# Binder edits against a bacterial DUF5615 domain-containing protein

Target sequence: MRLFIDECLSPTFARQLAELGHDAIHPLHGGRRGQLDHTVKDACIAEDRVIVTENVGDFKALLGKEPIHPGLIALPQTGRVQGWALILAALAFLERQGRDPMDALVNHCLEFDETGKPRLHPLFAPD

Starting binder sequence: QPEFSLEQLEKQLAKIKAALEEMREEIKNAAKKIKAAAASGKGSDEEEEEARKKLKRKRKKYARILRFFERLYKYVERERKAQ

Co-folded model of the target and the binder:
Amino acid sequence: MRLFIDECLSPTFARQLAELGHDAIHPLHGGRRGQLDHTVKDACIAEDRVIVTENVGDFKALLGKEPIHPGLIALPQTGRVQGWALILAALAFLERQGRDPMDALVNHCLEFDETGKPRLHPLFAPD
Amino acid sequence: QPEFSLEQLEKQLAKIKAALEEMREEIKNAAKKIKAAAASGKGSDEEEEEARKKLKRKRKKYARILRFFERLYKYVERERKAQ
């Protein structure tokens, strides 16, 4: 998958994802530190990257205004160890959906319920 | 119950279709530029390879969005027939 790991998340997630064969970046590694959320959103759409974030409300609002976006993986605030486990669960879930794990995320948000189960929701502009 | 009305989903289909048409034109223009640059010998090998990589990514993105459009279109057709 092509992924953008939000600045508030551990940069080790991008390295660990790269070790698994994904194209994942973190702002610390790409010279993008301190960018505004709308700048991040525009870059990820242009570069065809799924956003992974704990800042769910802001990125839902930004992406929901776009006619097409690569999607969003919303993590609860659980720290690095649990956050990594949830990323792995998200990848496994998406890989079960089809040949291209990014297919299910087009105009969608992947979240986790109270039990840690992944749930996929449409993320469209309301009007 | 449904998160979006049929009317909202039809509006979404129209927006996605417009975006796909724009992407198709961008892909056509990018492929034409790569052919022209290769024929003229202008540009470096690194620039040509980067352009080919970007075009390949655009084509993959286009195909993914088209698959999503087709799934959503079929869903809306099914819901329309149920009403």

Every structure and effect on binding described here is a computational prediction, not a measurement.

## Histidine in place of Arg64, alanine in place of Phe68

On the binder's second helix, Arg64 forms salt bridges with target Asp48 and Asp100 and lies against Met102, Asp103 and Val106. Binder Phe68 rests on target Val106 and Asn107.

With both replaced, the predicted hold on the target is far looser, and the starting design remains the running best. No reliable bound arrangement emerges. Losing a charged anchor and an aromatic surface together is a plausible cause, though their shares cannot be separated.

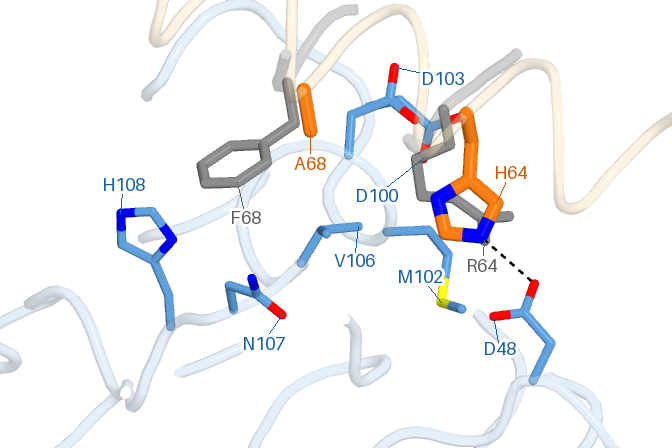
Histidine in place of Arg64 and alanine in place of Phe68 near target Asp48, Asp100 and Val106, with old side chains gray, new ones orange and target residues blue. Dashes in these pictures mark polar contacts in a single prediction; the discussion ignores those that don't recur across predictions.

## Alanine in place of Lys61, valine in place of Ile65

Also on the second helix, Lys61 hydrogen-bonds to the backbone of target Ile45 and touches Asp48, while binder Ile65 meets target Ile68.

This variant's engagement with the target likely intensifies, and it becomes the running best. Ala61 and Val65 still touch Asp48 and Ile68, respectively, though the hydrogen bond is gone. On the binder's first helix, Ala19 now reaches target Pro67 and Met23 reaches target Ile68. The smaller side chains may let the helices settle closer.

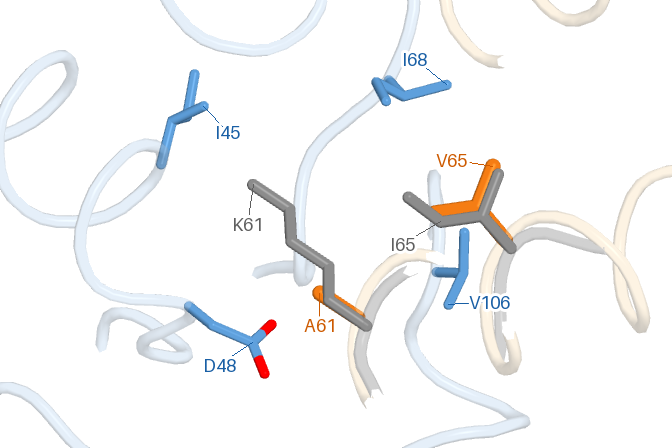
Alanine in place of Lys61 and valine in place of Ile65, with target Ile45, Asp48 and Ile68.

## Proline in place of Glu21, glutamine in place of Glu25, tyrosine in place of Phe68

The two first-helix glutamates have no lasting target contact. Binder Phe68 now lies against target Val106, Asn107 and His108.

Carrying these edits, the binder is probably stronger than the running best, and takes its place. Tyr68 keeps the same partners, and Pro21 and Gln25 stay off the interface. Binder Gln8 gains target Pro126 and binder Arg57 gains target Glu47, while binder Lys15 loses a salt bridge to target Asp127 and binder Met23 leaves target Ile68. These shifts do not clearly explain the gain or single out an edit.

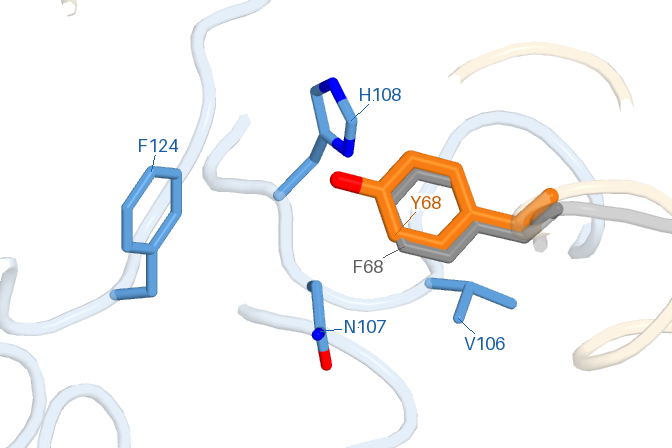
Tyrosine in place of Phe68, with target Val106, Asn107, His108 and Phe124.

## Proline in place of Phe4, lysine in place of Gln8, serine in place of Arg78

Phe4, in the binder's opening loop, touches target Pro122, Phe124 and Pro126. Gln8, on the first helix, also meets Pro126, while Arg78, on the second, has no regular partner.

The expected hold after these edits is neither tighter nor looser, so the running best stands. Pro4 retains target Pro122 and Phe124, Lys8 only grazes Phe124, and Ser78 stays clear. Proline's nonpolar ring may cover enough of this patch.

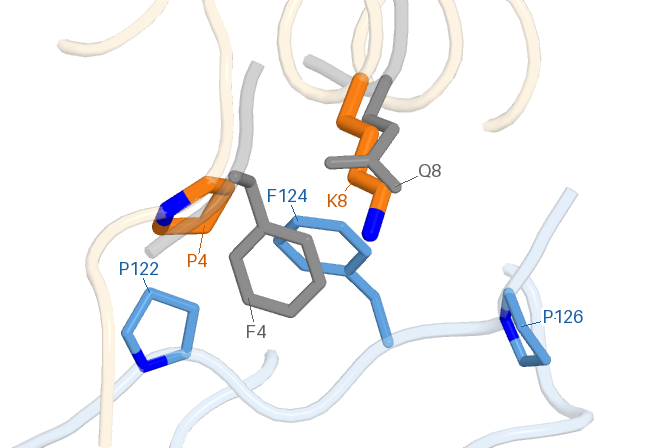
Proline in place of Phe4 and lysine in place of Gln8, with target Pro122, Phe124 and Pro126.

## Phenylalanine in place of Ala19, arginine in place of Val65, histidine in place of Tyr68

Binder Ala19 touches target Pro67 and Ile68, and binder Val65 shares Ile68. Binder Tyr68 covers target Val106, Asn107 and His108.

This variant's engagement likely fades, and it is dropped. Arg65 keeps target Ile68 and adds a salt bridge to Asp48, but Phe19 retains only Pro67 and His68 only Val106. Binder Arg67 also loses its bridge to target Asp100. Bulk near target Ile68 and a smaller ring at binder position 68 may outweigh the new charge pair.

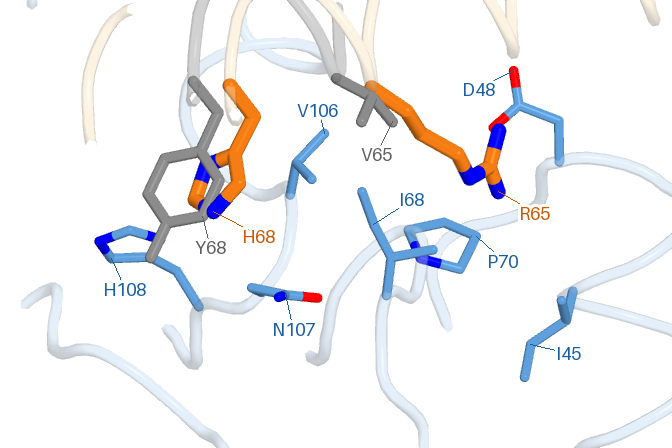
Histidine in place of Tyr68 and arginine in place of Val65, with target Asp48, Ile68 and Val106.

## Glutamate in place of Gln12, asparagine in place of Glu26

On the binder's first helix, Gln12 leans on target Phe124, and Glu26 makes no sustained contact.

Carrying this pair, the binder is probably no different in strength from the running best, which stays. Glu12 keeps Phe124 and hydrogen-bonds to target Asn107, while Asn26 remains uninvolved. The bond may only repay the cost of drawing a carboxylate out of water.

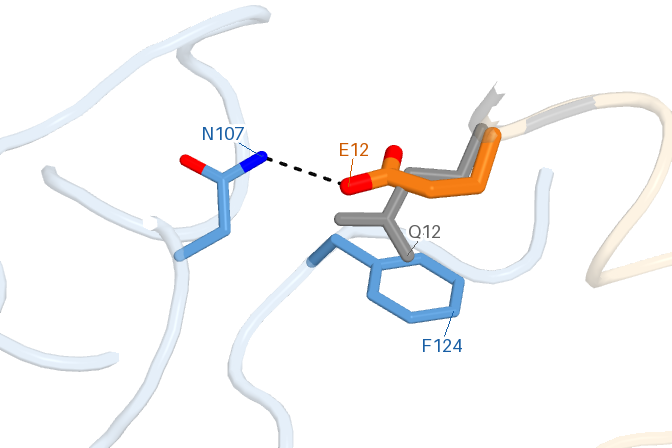
Glutamate in place of Gln12, with target Asn107 and Phe124.

## Proline in place of Phe4, asparagine in place of Leu9

Binder Phe4 spans target Pro122, Phe124 and Pro126, and first-helix Leu9 also touches Phe124.

The predicted effect is a hold about as tight as before, and neither edit is kept. Pro4 retains Pro122 and Phe124, Asn9 has no stable partner, and binder Gln8 leaves target Pro126. The leucine contact therefore appears dispensable.

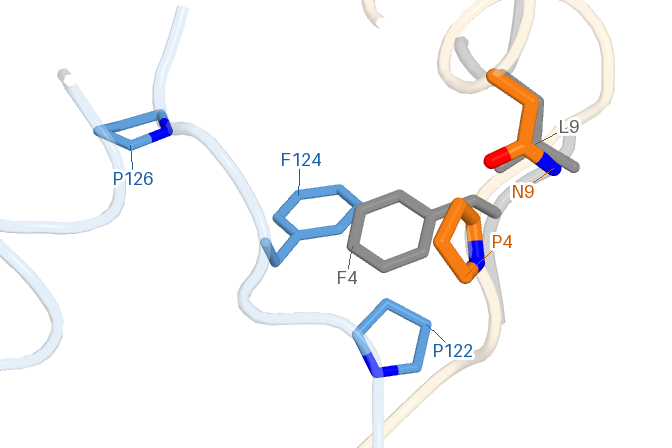
Proline in place of Phe4 and asparagine in place of Leu9, with target Pro122, Phe124 and Pro126.

## Proline in place of Phe4, glutamate in place of Gln8, methionine in place of Lys58

Binder Phe4 and Gln8 share target Pro126, with Phe4 also covering Pro122 and Phe124. Second-helix Lys58 just brushes target Ala46.

This variant's engagement likely remains steady, leaving the running best unchanged. Pro4 touches only Pro122, Glu8 keeps Pro126, and Met58 has no lasting contact. Binder Gln12 gains a hydrogen bond to target Asn107. Again, reduced packing by the opening loop seems to cost little.

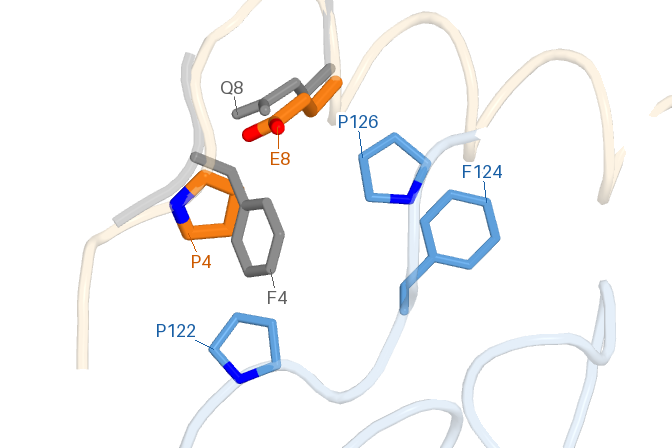
Proline in place of Phe4 and glutamate in place of Gln8, with target Pro122, Phe124 and Pro126.

## Aspartate in place of Pro2, proline in place of Phe4, histidine in place of Gln12

In the binder's loop, Pro2 skims target Pro122, and Phe4 covers Pro122, Phe124 and Pro126. Binder Gln12 also meets Phe124.

Carrying these edits, the binder probably matches the running best, and does not replace it. Asp2 sits free and Pro4 gives up Pro126. His12 keeps Phe124 while touching and hydrogen-bonding to target Asn107, a bond that again brings no evident advantage.

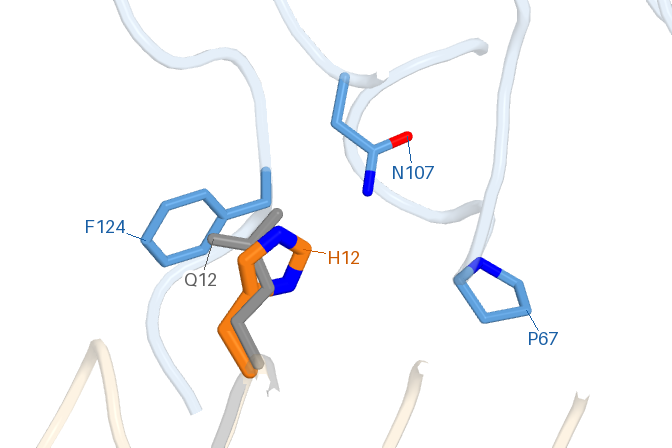
Histidine in place of Gln12, with target Pro67, Asn107 and Phe124.

## Lysine in place of Ala61, lysine in place of Arg64

Binder Ala61 touches target Asp48. Binder Arg64 bridges target Asp48 and Asp100 while lying along Met102, Asp103 and Val106.

With the two lysines, the modelled hold is far looser, and both are discarded. Lys61 regains the backbone bond to target Ile45. Lys64 keeps its other partners but loses Asp100. Binder Ala19 also leaves target Ile68, and binder Arg57 leaves target Glu47 and Asp48. Lysine's compact amine probably cannot span both aspartates as arginine's broad guanidinium does, although bulk at position 61 may contribute.

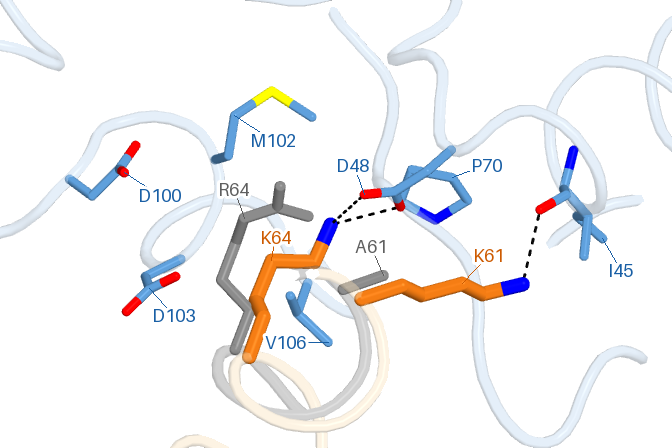
Lysine in place of both Arg64 and Ala61, with target Ile45, Asp48 and Asp100.

## Valine in place of Ile16, glycine in place of Ala36

On the binder's first helix, Ile16 rests against target Ile68, and Ala36 lies outside the interface.

This variant's engagement likely holds level, so the running best stays. Val16 still reaches Ile68, and Gly36 remains uninvolved. A slightly shorter hydrophobic side chain seems sufficient at position 16.

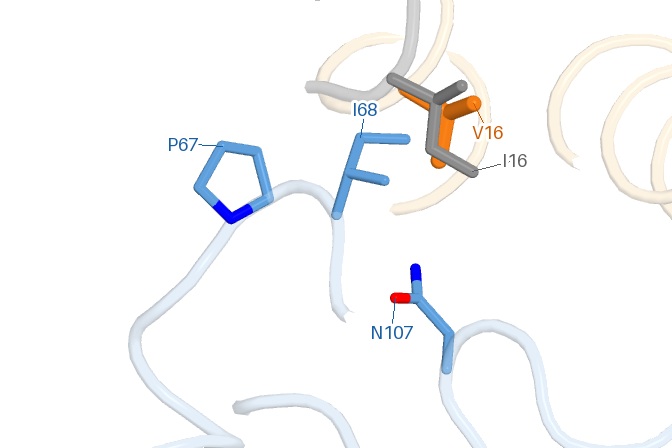
Valine in place of Ile16, with target Pro67, Ile68 and Asn107.

## Isoleucine in place of Gln8, lysine in place of Ala61

Binder Gln8 touches target Pro126, and binder Ala61 touches target Asp48.

Carrying both edits, the binder is probably weaker than the running best, and is set aside. Ile8 adds target Phe124 and Lys61 bonds to the backbone of target Ile45. However, binder Ala19 loses target Pro67 and Ile68, and binder Arg71 approaches the like-charged target Arg99. Both variants that restore Lys61 part Ala19 from Ile68 and bring these arginines together, suggesting that the long side chain shifts the binder unfavorably. Neither tests it alone.

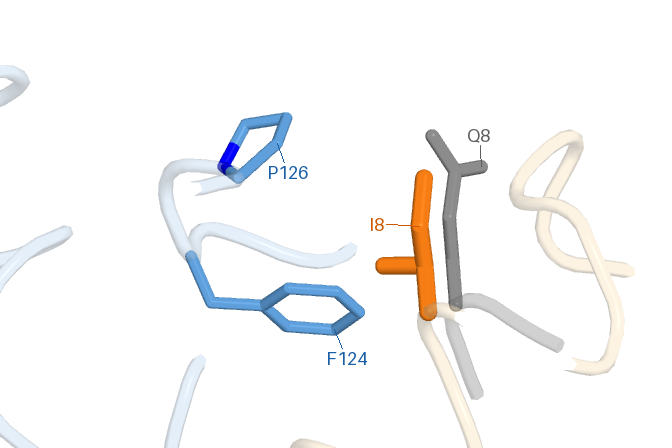
Isoleucine in place of Gln8, with target Phe124 and Pro126.

## Serine in place of Pro2, glutamate in place of Gln8

Binder Pro2 makes glancing contact with target Pro122, and binder Gln8 meets target Pro126.

The computed hold is neither tighter nor looser, and the edits are not carried forward. Ser2 has no regular partner, while Glu8 keeps Pro126. Glutamate resembles glutamine in shape, and its charge seems unimportant here.

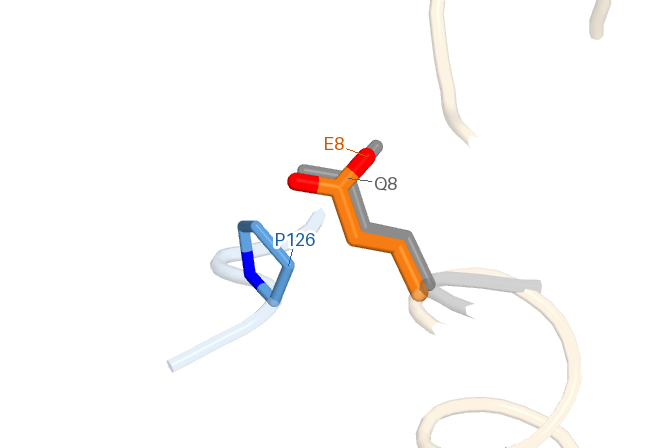
Glutamate in place of Gln8, with target Pro126.

## Tyrosine in place of Gln12, valine in place of Lys15, lysine in place of Arg67

Binder Gln12 touches target Phe124, and first-helix Lys15 lightly brushes target Pro67, Ala125 and Asp127. Second-helix Arg67 forms salt bridges with target Asp100 and Asp103.

This variant's engagement likely fades sharply, and the running best stands. Its placement is too uncertain to assign contacts. Lysine may fail to span the aspartates, or tyrosine may crowd the interface, and a role for valine cannot be excluded.

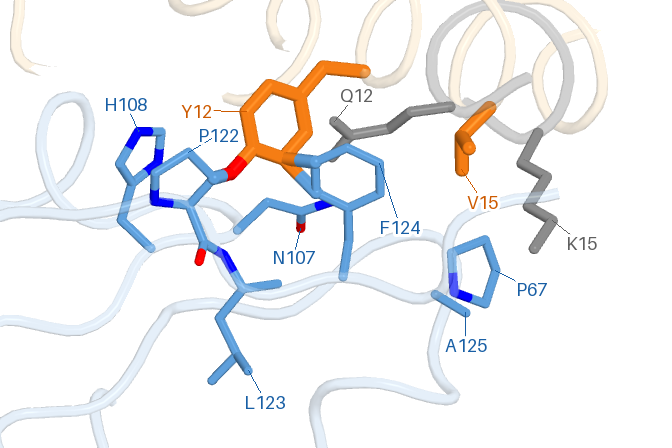
Tyrosine in place of Gln12 and valine in place of Lys15, with target Pro67, Asn107, Phe124 and Ala125.

## Alanine in place of Phe4, leucine in place of Arg64

Binder Phe4 covers target Pro122, Phe124 and Pro126, while binder Arg64 pairs with target Asp48 and Asp100.

Carrying these edits, the binder is probably far weaker than the running best, and is dropped. No dependable complex is predicted. Leucine cannot form salt bridges and position 4 tolerates proline, so the lost arginine is the likelier cause, though alanine is not tested separately.

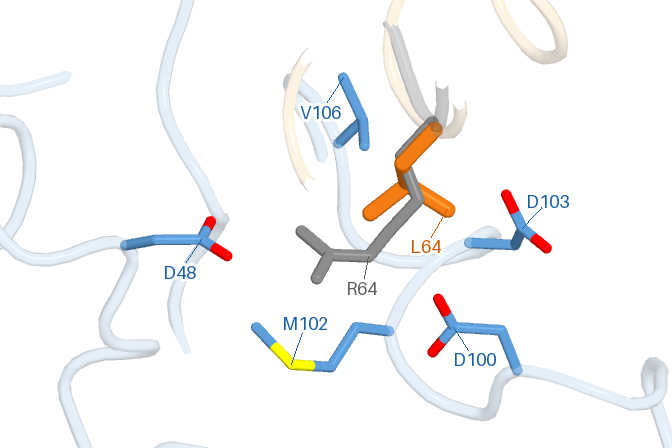
Leucine in place of Arg64, overlaid on the earlier design's pose, with target Asp48, Asp100, Met102, Asp103 and Val106.

## Leucine in place of Ile16, proline in place of Ala19, serine in place of Arg57

Binder Ile16 and Ala19 share target Ile68, with Ala19 also touching Pro67. Second-helix Arg57 hydrogen-bonds to the backbone of target Ala46 and lies against Glu47, Asp48 and the like-charged Arg2.

The predicted effect is a looser hold, and the edits are not kept. Leu16 and Pro19 touch Ile68, but Pro19 misses Pro67. Ser57 loses the backbone bond and scarcely reaches the other partners. Those losses may outweigh any relief from repulsion, and proline may also distort the helix at the interface.

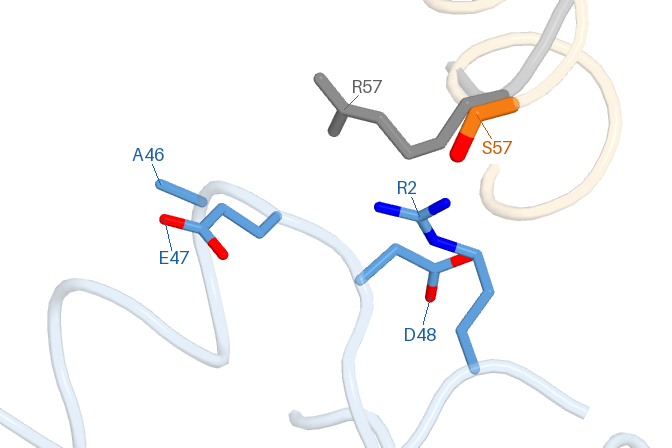
Serine in place of Arg57, with target Arg2, Ala46, Glu47 and Asp48.

## The overall best and what the target wants

The best predicted design has proline in place of Glu21, glutamine in place of Glu25, alanine in place of Lys61, valine in place of Ile65 and tyrosine in place of Phe68.

Final binder sequence: QPEFSLEQLEKQLAKIKAALPEMRQEIKNAAKKIKAAAASGKGSDEEEEEARKKLKRKRKAYARVLRYFERLYKYVERERKAQ

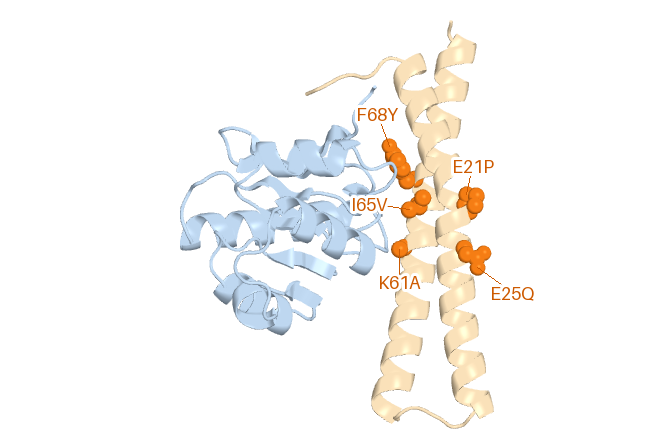
The whole final complex, with the target pale blue, the binder pale orange and side chains that differ from the start as orange spheres.

The predictions favor a second helix that presents arginines to the target's acidic loops. Binder Arg64, bridging target Asp48 and Asp100, has the strongest support: variants with histidine, lysine or leucine there all fare far worse, though each carries another edit. Binder Arg67, facing target Asp100 and Asp103, and binder Arg57, along target Ala46 to Asp48, look worth keeping on thinner evidence.

Around those charges, the predictions favor compact nonpolar side chains: alanine at binder position 61 beside target Asp48, with alanine at 19, valine at 65 and isoleucine or valine at 16 around target Ile68. Tyrosine or phenylalanine at binder position 68 covers target Val106 to His108.

Binder positions 2, 4, 8 and 9 appear more forgiving, and position 12 accepts glutamate or histidine without gain. The predictions argue most against replacing Arg64 or restoring Lys61. More tentatively, they disfavor bulk at 19 and 65, proline at 19, tyrosine at 12 and smaller side chains at 68, all seen only alongside other edits.